Client: The target is vacuolar proton pump subunit H from Citrus.

Target sequence: MHKDPLFWRDNITNFEENDFQILRVLLTILDTSSDPRALAVACFDLSQFIQYHPAGRVIVTDLKAKERVMKLMNHENTEVTKSALLCIQRLFLGAKYTSFLQA

Starting binder: NDESEQIEVAIPELRPILRLLRKSVRRIARSKSRSRRARAAARKLLPSVRETQDTLDRLEEEGPDKEGVIVVMSKLETLFNEFAELLDDLD

Predicted structure:
């Protein structure tokens, strides 16, 4: 997992290359992997992209990531569950909560 | 009009999230492989899950309103943070 904020800030535009190829790889991992470490890393990296890209929530939503991540909120591995919770929080609660308060 | 549409879209998204959160909390609360302390910590979250469910039920039955959606989202955020802390303590 890339936990360094400077890494995400410095590399965020690389994730836009080739129609968001890196993000699509992460989603493929969510769809096909049975490895809890791979699943947790994929969820965490998505959550970091959402946090550091100005349109991250919209882009990740348009790629249909939400349903995939939601399925992992009840995973038996705690790191997967925790990473899924963070991703859903950033996808749904942070941006919408702030928008509601402004309205 | 835009506010009303945002409120109506939010409700269908909140229910599945809350349902999955509840399932995950109950998994820990009922886990034979977890400590008694871990199970008790998870059980302590369930009343707030129920209160959140009751608020969602009201919004769906009586019609959505901004205050109710804010309450549900705030309760969910608190639950997410508390559950994540619980999960950190399991390891």
């Amino acid at each position: 997992m890339h936990k360094d904020p400077l890494f995400w800030r410095d590399n965020i535009t690389n994730f836009e290359e080739n129609d968001f190829q890196i993000l699509r790889v992460l989603l493929t991992i969510l769809d096909t992997s049975s490895d809890p470490r791979a699943l947790a890393v994929a969820c965490f990296d998505l959550s970091q992209f959402i946090q550091y890209h100005p349109a991250g929530r919209v882009i990740v939503t348009d790629l249909k990531a939400k349903e995939r991540v939601m399925k992992l909120m009840n995973h038996e591995n705690t790191e997967v569950t925790k990473s899924a919770l963070l991703c859903i929080q950033r996808l749904f609660l942070g941006a919408k909560y702030t928008s509601f308060l402004q309205a | 009009n835009d506010e009303s549409e945002q409120i109506e879209v939010a409700i269908p998204e909140l229910r599945p999230i809350l349902r999955l959160l509840r399932k995950s909390v109950r998994r820990i609360a009922r886990s034979k492989s977890r400590s008694r302390r871990a199970r008790a910590a998870a059980r302590k979250l369930l009343p707030s899950v129920r209160e959140t469910q009751d608020t969602l039920d009201r919004l769906e039955e009586e019609g959505p309103d901004k205050e109710g959606v804010i309450v549900v989202m705030s309760k969910l955020e608190t639950l997410f943070n508390e559950f994540a802390e619980l999960l950190d303590d399991l390891d």

Consultant: All structures and outcomes here are predicted; none comes from measurement.

Client: Tighter or looser predicted binding after L14M+L21I+M73W in the binder?

Consultant: Much looser, by prediction. In helix 1, position 14 stays off the target, while I21 settles against target M73. The binder's own position 73, in helix 3, still meets target L93 and Y97 as tryptophan. Its bulk may shift the fit, since binder E13 loses its salt bridge to target K66 and binder I17 leaves target M70.

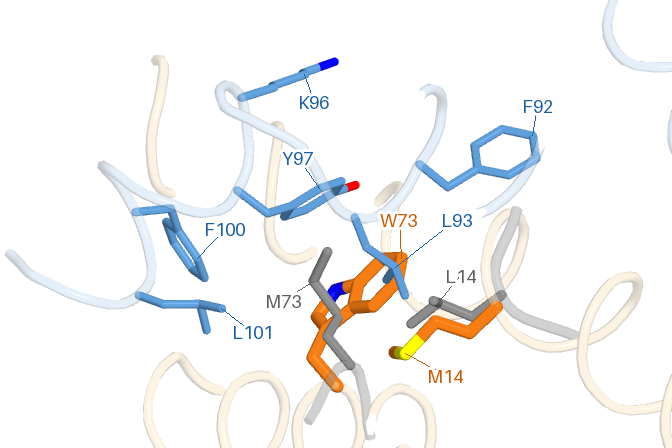
M73W and L14M near target L93, Y97 and F100, with old side chains gray, new ones orange and target residues blue. The close-ups each come from a single predicted structure, whose polar contacts are dashed; a bond that most other predictions lack is treated as absent in the text.

Client: Should I expect I17Q+L87R to boost binding?

Consultant: No, expect a steep decline, with no reliable pose to inspect. I17 in helix 1 normally nestles against target M70, I88 and F92, and L87 in helix 3 against target T78, T81 and K82. Polar replacements plausibly spoil both patches, and arginine might also repel K82.

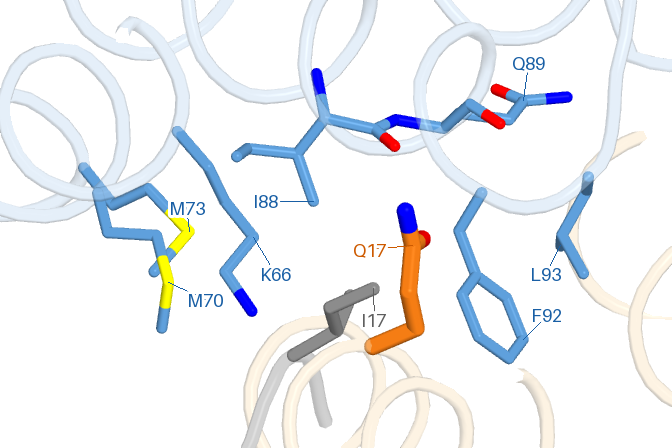
I17Q beside target M70, I88 and F92.

Client: Is K23A+F83L+D91N harmful or helpful?

Consultant: Harmful, the prediction suggests. Position 23 in helix 1 only grazes target N74 either way, and position 83 in helix 3 keeps its contact with target L85. At the binder's tail, N91 replaces a like-charge encounter with target E79 by hydrogen bonds to T78 and E79. That looks favorable, so the contacts leave the decline unexplained.

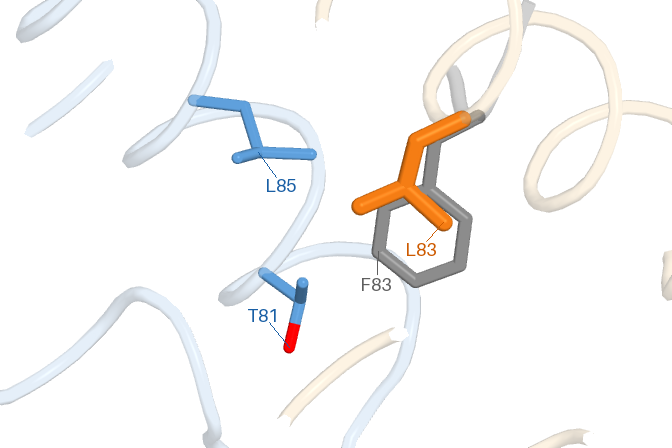
F83L beside target T81 and L85.

Client: Tighter or looser in the model after V69A+I70V+L76M?

Consultant: Neither, really, as modelled. All three lie in helix 3. A69 gains a backbone hydrogen bond to target Y97, and V70 moves into contact with target L101, but M76 and binder F80 lose their packing against target L93. Gains and losses may cancel. The starting design remains the current lead.

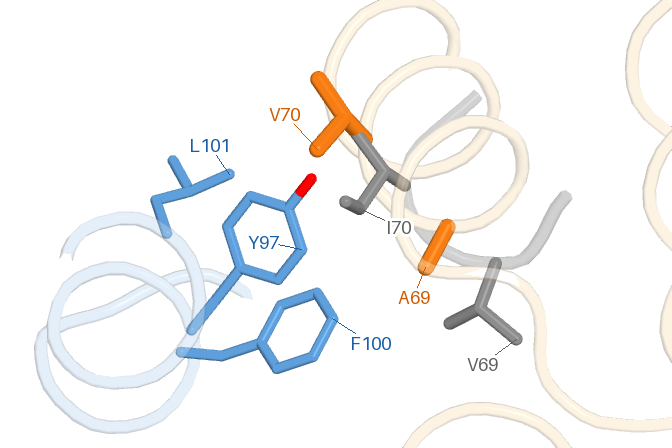
I70V and V69A near target Y97, F100 and L101.

Client: Should I expect E77D+F83L to boost binding?

Consultant: No, expect essentially no change. In helix 3, E77 only brushes target Q89 and L93, whereas the shorter D77 hydrogen-bonds to Q89. L83 again covers target L85. Leucine therefore seems tolerable there, which casts suspicion on K23A or D91N for the earlier decline.

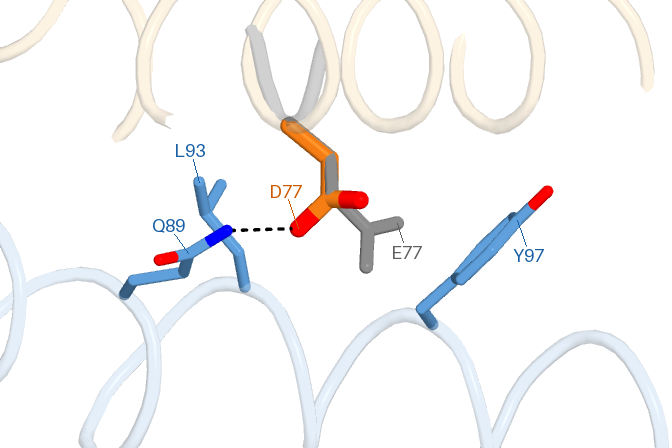
E77D near target Q89, L93 and Y97.

Client: Is A10W+F80Y harmful or helpful?

Consultant: Very harmful, apparently, and the model finds no convincing pose. F80 in helix 3 is a hub, touching target M73, L85, I88, Q89 and L93. A tyrosine hydroxyl could be costly to bury in that mostly greasy site. Equally, tryptophan may not fit where A10, in helix 1, had no stable target contact.

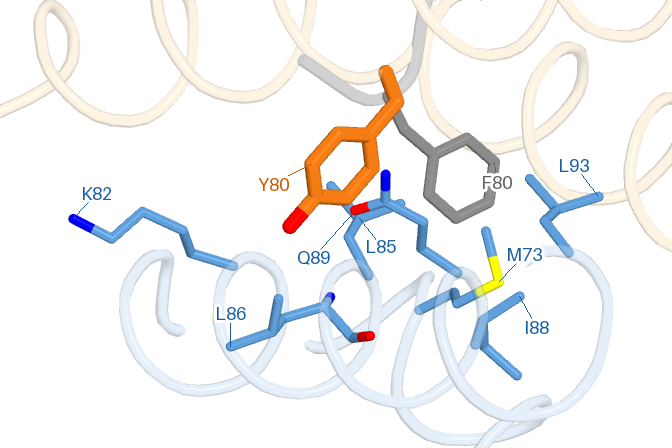
F80Y among target M73, L85, I88, Q89 and L93.

Client: Tighter or looser predicted binding after I17T+L20Y+F83Y?

Consultant: Far looser, the model says. The smaller, more polar T17 only skims the target patch that isoleucine covered. Y20, in helix 1, keeps target M70 but trades M73 for K71. Y83 retains target L85 and hydrogen-bonds to the target's M73 backbone. Yet binder F80 loses target M73, and binder N81 its hydrogen bond to target Q89, suggesting a disturbed core.

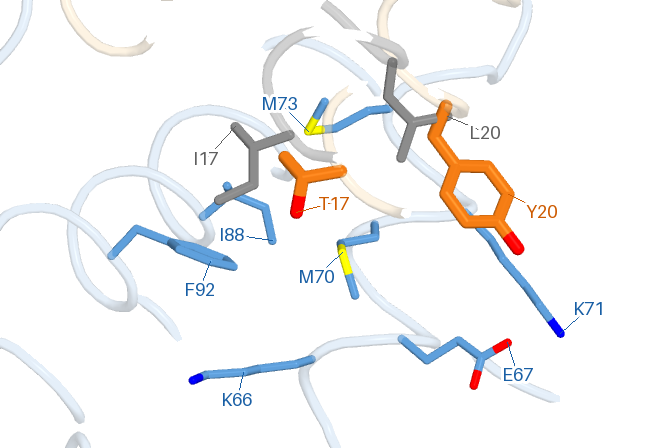
I17T and L20Y near target M70, K71, M73, I88 and F92.

Client: Should I expect I17L+L20Y+S24V to boost binding?

Consultant: No, expect a large drop. L17 keeps target M70 and F92 but misses I88, and Y20 again swaps target M73 for K71. Further along helix 1, V24 still touches target N74 but lacks serine's hydroxyl and its bond to the target's M73 backbone. L20Y is common to two large drops, though it never appears alone.

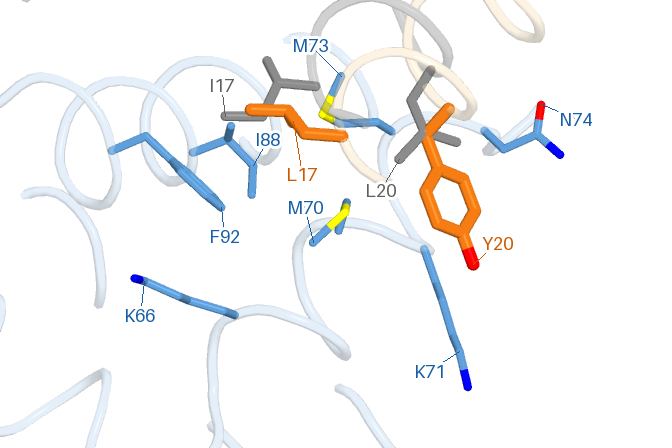
I17L and L20Y near target M70, K71, M73, I88 and F92.

Client: Is R27D+I70V harmful or helpful?

Consultant: Decidedly harmful, by prediction. R27 in helix 1 hydrogen-bonds to target N74, including its backbone, while the short, acidic D27 has no lasting contact. Binder N81 also loses its bond to target Q89. V70 meets target L101 just as it did in a neutral candidate, so R27D is the likelier cause.

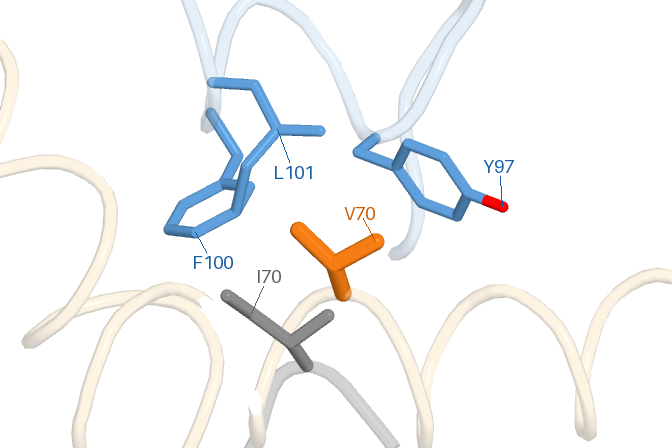
I70V near target Y97, F100 and L101.

Client: Tighter or looser in the model after E13I+P16G?

Consultant: Looser, as modelled. In helix 1, I13 gives up glutamate's salt bridge to target K66, keeps F92 and adds F100. Position 16 hardly reaches target M70 as either residue. The lost charge pair or glycine's flexibility could be responsible; this candidate cannot separate them.

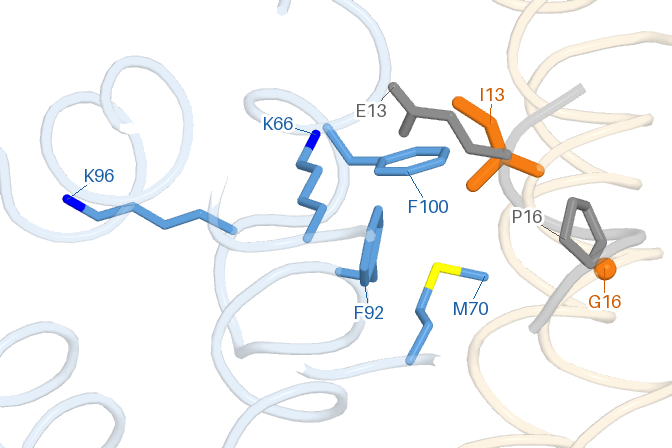
E13I and P16G near target K66, M70, F92 and F100.

Client: Should I expect Q6R+M73I+E77N to boost binding?

Consultant: Yes, a boost is likely, and this becomes the current lead. R6, early in helix 1, keeps target F100 and reaches the backbone of A103 with a hydrogen bond. Binder I73 holds target L93 and Y97 with a compact side chain. Neutral N77 hydrogen-bonds to target Q89 and the L93 backbone, and also lies against L93. D77 bonded to Q89 in a neutral candidate, so that bond alone probably isn't enough. No single substitution can take the credit.

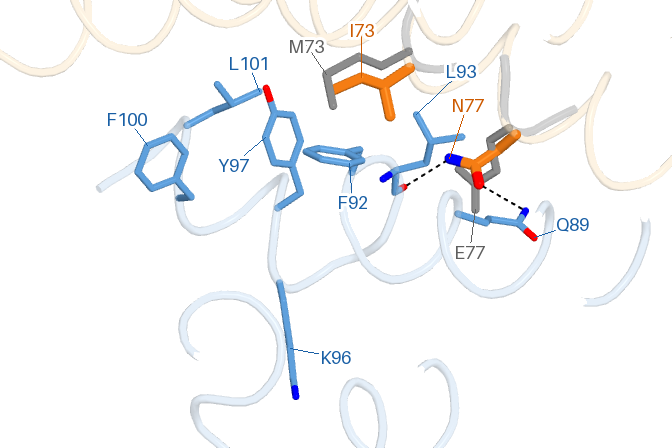
M73I and E77N near target Q89, L93 and Y97.

Client: Is V9E+E13I harmful or helpful?

Consultant: Helpful, the prediction suggests, so both join the current lead. Position 9 in helix 1 stays clear of the target. In the previous lead, E13 hydrogen-bonds to target Y97; I13 instead offers a nonpolar surface to target F92. Binder I7, P16 and I70 also gain contacts with target L101, M70 and T98, respectively. The earlier decline with E13I may thus reflect P16G, although the background differs too.

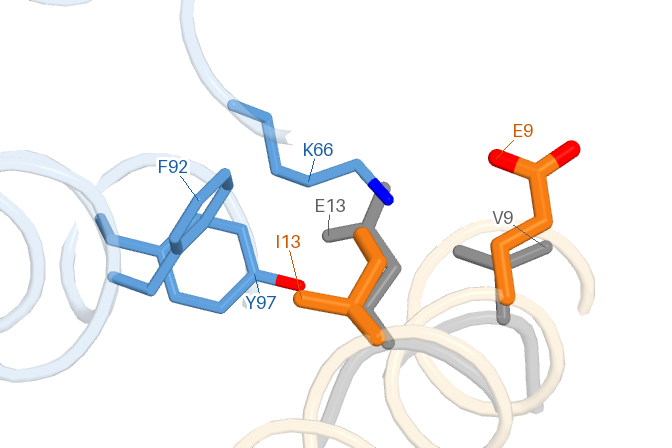
E13I and V9E near target K66, F92 and Y97.

Client: Tighter or looser predicted binding after E3Q+A10S?

Consultant: Neither, really, in the model. Both original residues only brush the target from the start of helix 1. Q3 adds a hydrogen bond to the target's Q102 backbone, and S10 rests against target L101. Such peripheral contacts may be worth little, and the current lead stands.

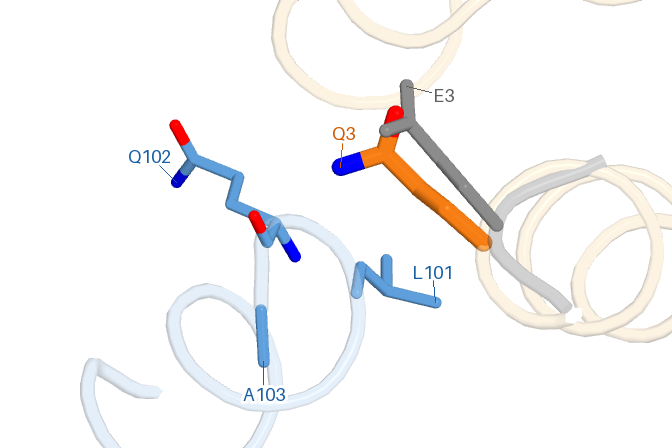
E3Q near target L101, Q102 and A103.

Client: Should I expect I73K+F80L+F83Y to boost binding?

Consultant: No, expect a sharp decline. Charged K73 keeps target L93 but loses Y97 and T98. L80 retains only target Q89 from the patch the aromatic ring filled. Y83 adds target T81 alongside L85, but binder R6 loses its hold on target F100 and A103. Thinner hydrophobic packing along helix 3 is a plausible explanation.

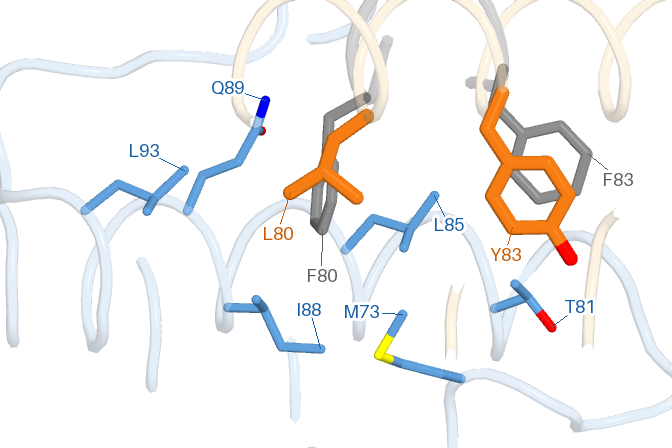
F80L and F83Y near target M73, T81, L85, I88, Q89 and L93.

Client: Is I17S+K23Q harmful or helpful?

Consultant: Harmful, apparently, in the model. Small, polar S17 loses target F92 and only grazes M70, M73 and I88, while binder P16 also leaves target M70. Position 23 remains marginal beside target N74. I would infer that the missing isoleucine matters more, consistent with the other replacements at 17.

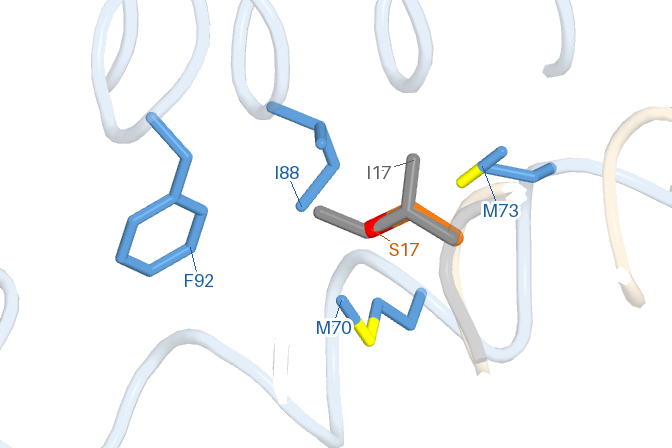
I17S near target M70, M73, I88 and F92.

Client: Tighter or looser in the model after A10V+L20F+L87Q?

Consultant: Much looser, by prediction, with no trustworthy pose. Phenylalanine may crowd the spot where L20 meets target M70 and M73. Glutamine may poorly replace L87 against target T78, T81 and K82, and valine adds bulk where A10 skims target Y97 and L101. Any of these could contribute.

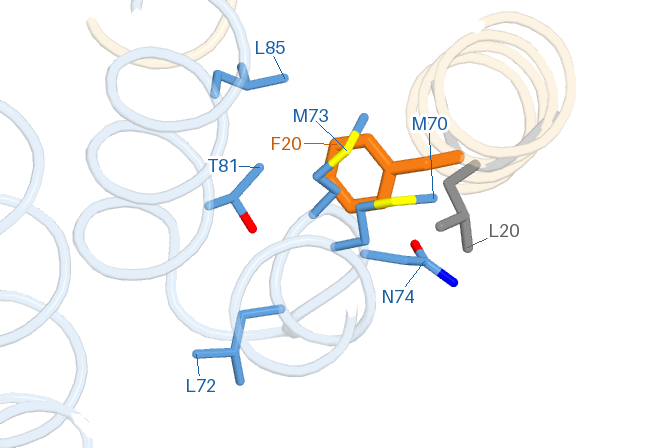
L20F laid onto the current lead's pose, near target M70, M73 and N74.

Client: Which design comes out best overall?

Consultant: The one carrying Q6R+V9E+E13I+M73I+E77N. It is predicted to bind far better than the start, with a confidently modelled interface.

Final binder: NDESERIEEAIPILRPILRLLRKSVRRIARSKSRSRRARAAARKLLPSVRETQDTLDRLEEEGPDKEGVIVVISKLNTLFNEFAELLDDLD

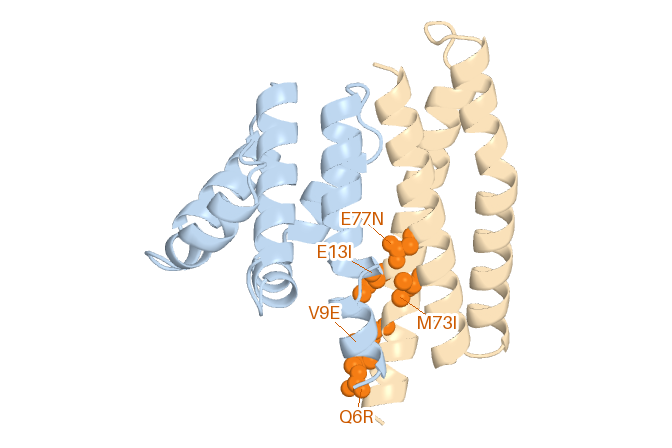
The whole final complex, with the target pale blue, the binder pale orange and side chains that differ from the start as orange spheres.

Client: What does this target want from a binder?

Consultant: The predictions favor a hydrophobic core shared between helices 1 and 3. Binder I17 and L20 cover target M70, M73, I88 and F92, with I13 extending the patch. Binder F80 fills the site around target L85, I88 and L93. Compact I73 and L76 cover target L93, and L87 lies against target T78, T81 and K82. Position 83 seems to accept phenylalanine or leucine against target L85.

Around that core, they favor well-placed polar groups: binder S24 and R27 at the target's M73 backbone and N74 loop, N77 and N81 at target Q89, and D88 paired with target K82. Binder R6 reaches the backbone at the target's C-terminal end.

They disfavor polar residues at binder positions 17 and 87, aromatics at 20, tryptophan or lysine at 73, tyrosine or leucine at 80, tyrosine at 83, aspartate at 27 and perhaps glycine at 16. Each warning comes from combined substitutions, so it is an inference. Extra hydrogen bonds at the edges do not by themselves promise tighter predicted binding; preserving the core's fit appears to come first.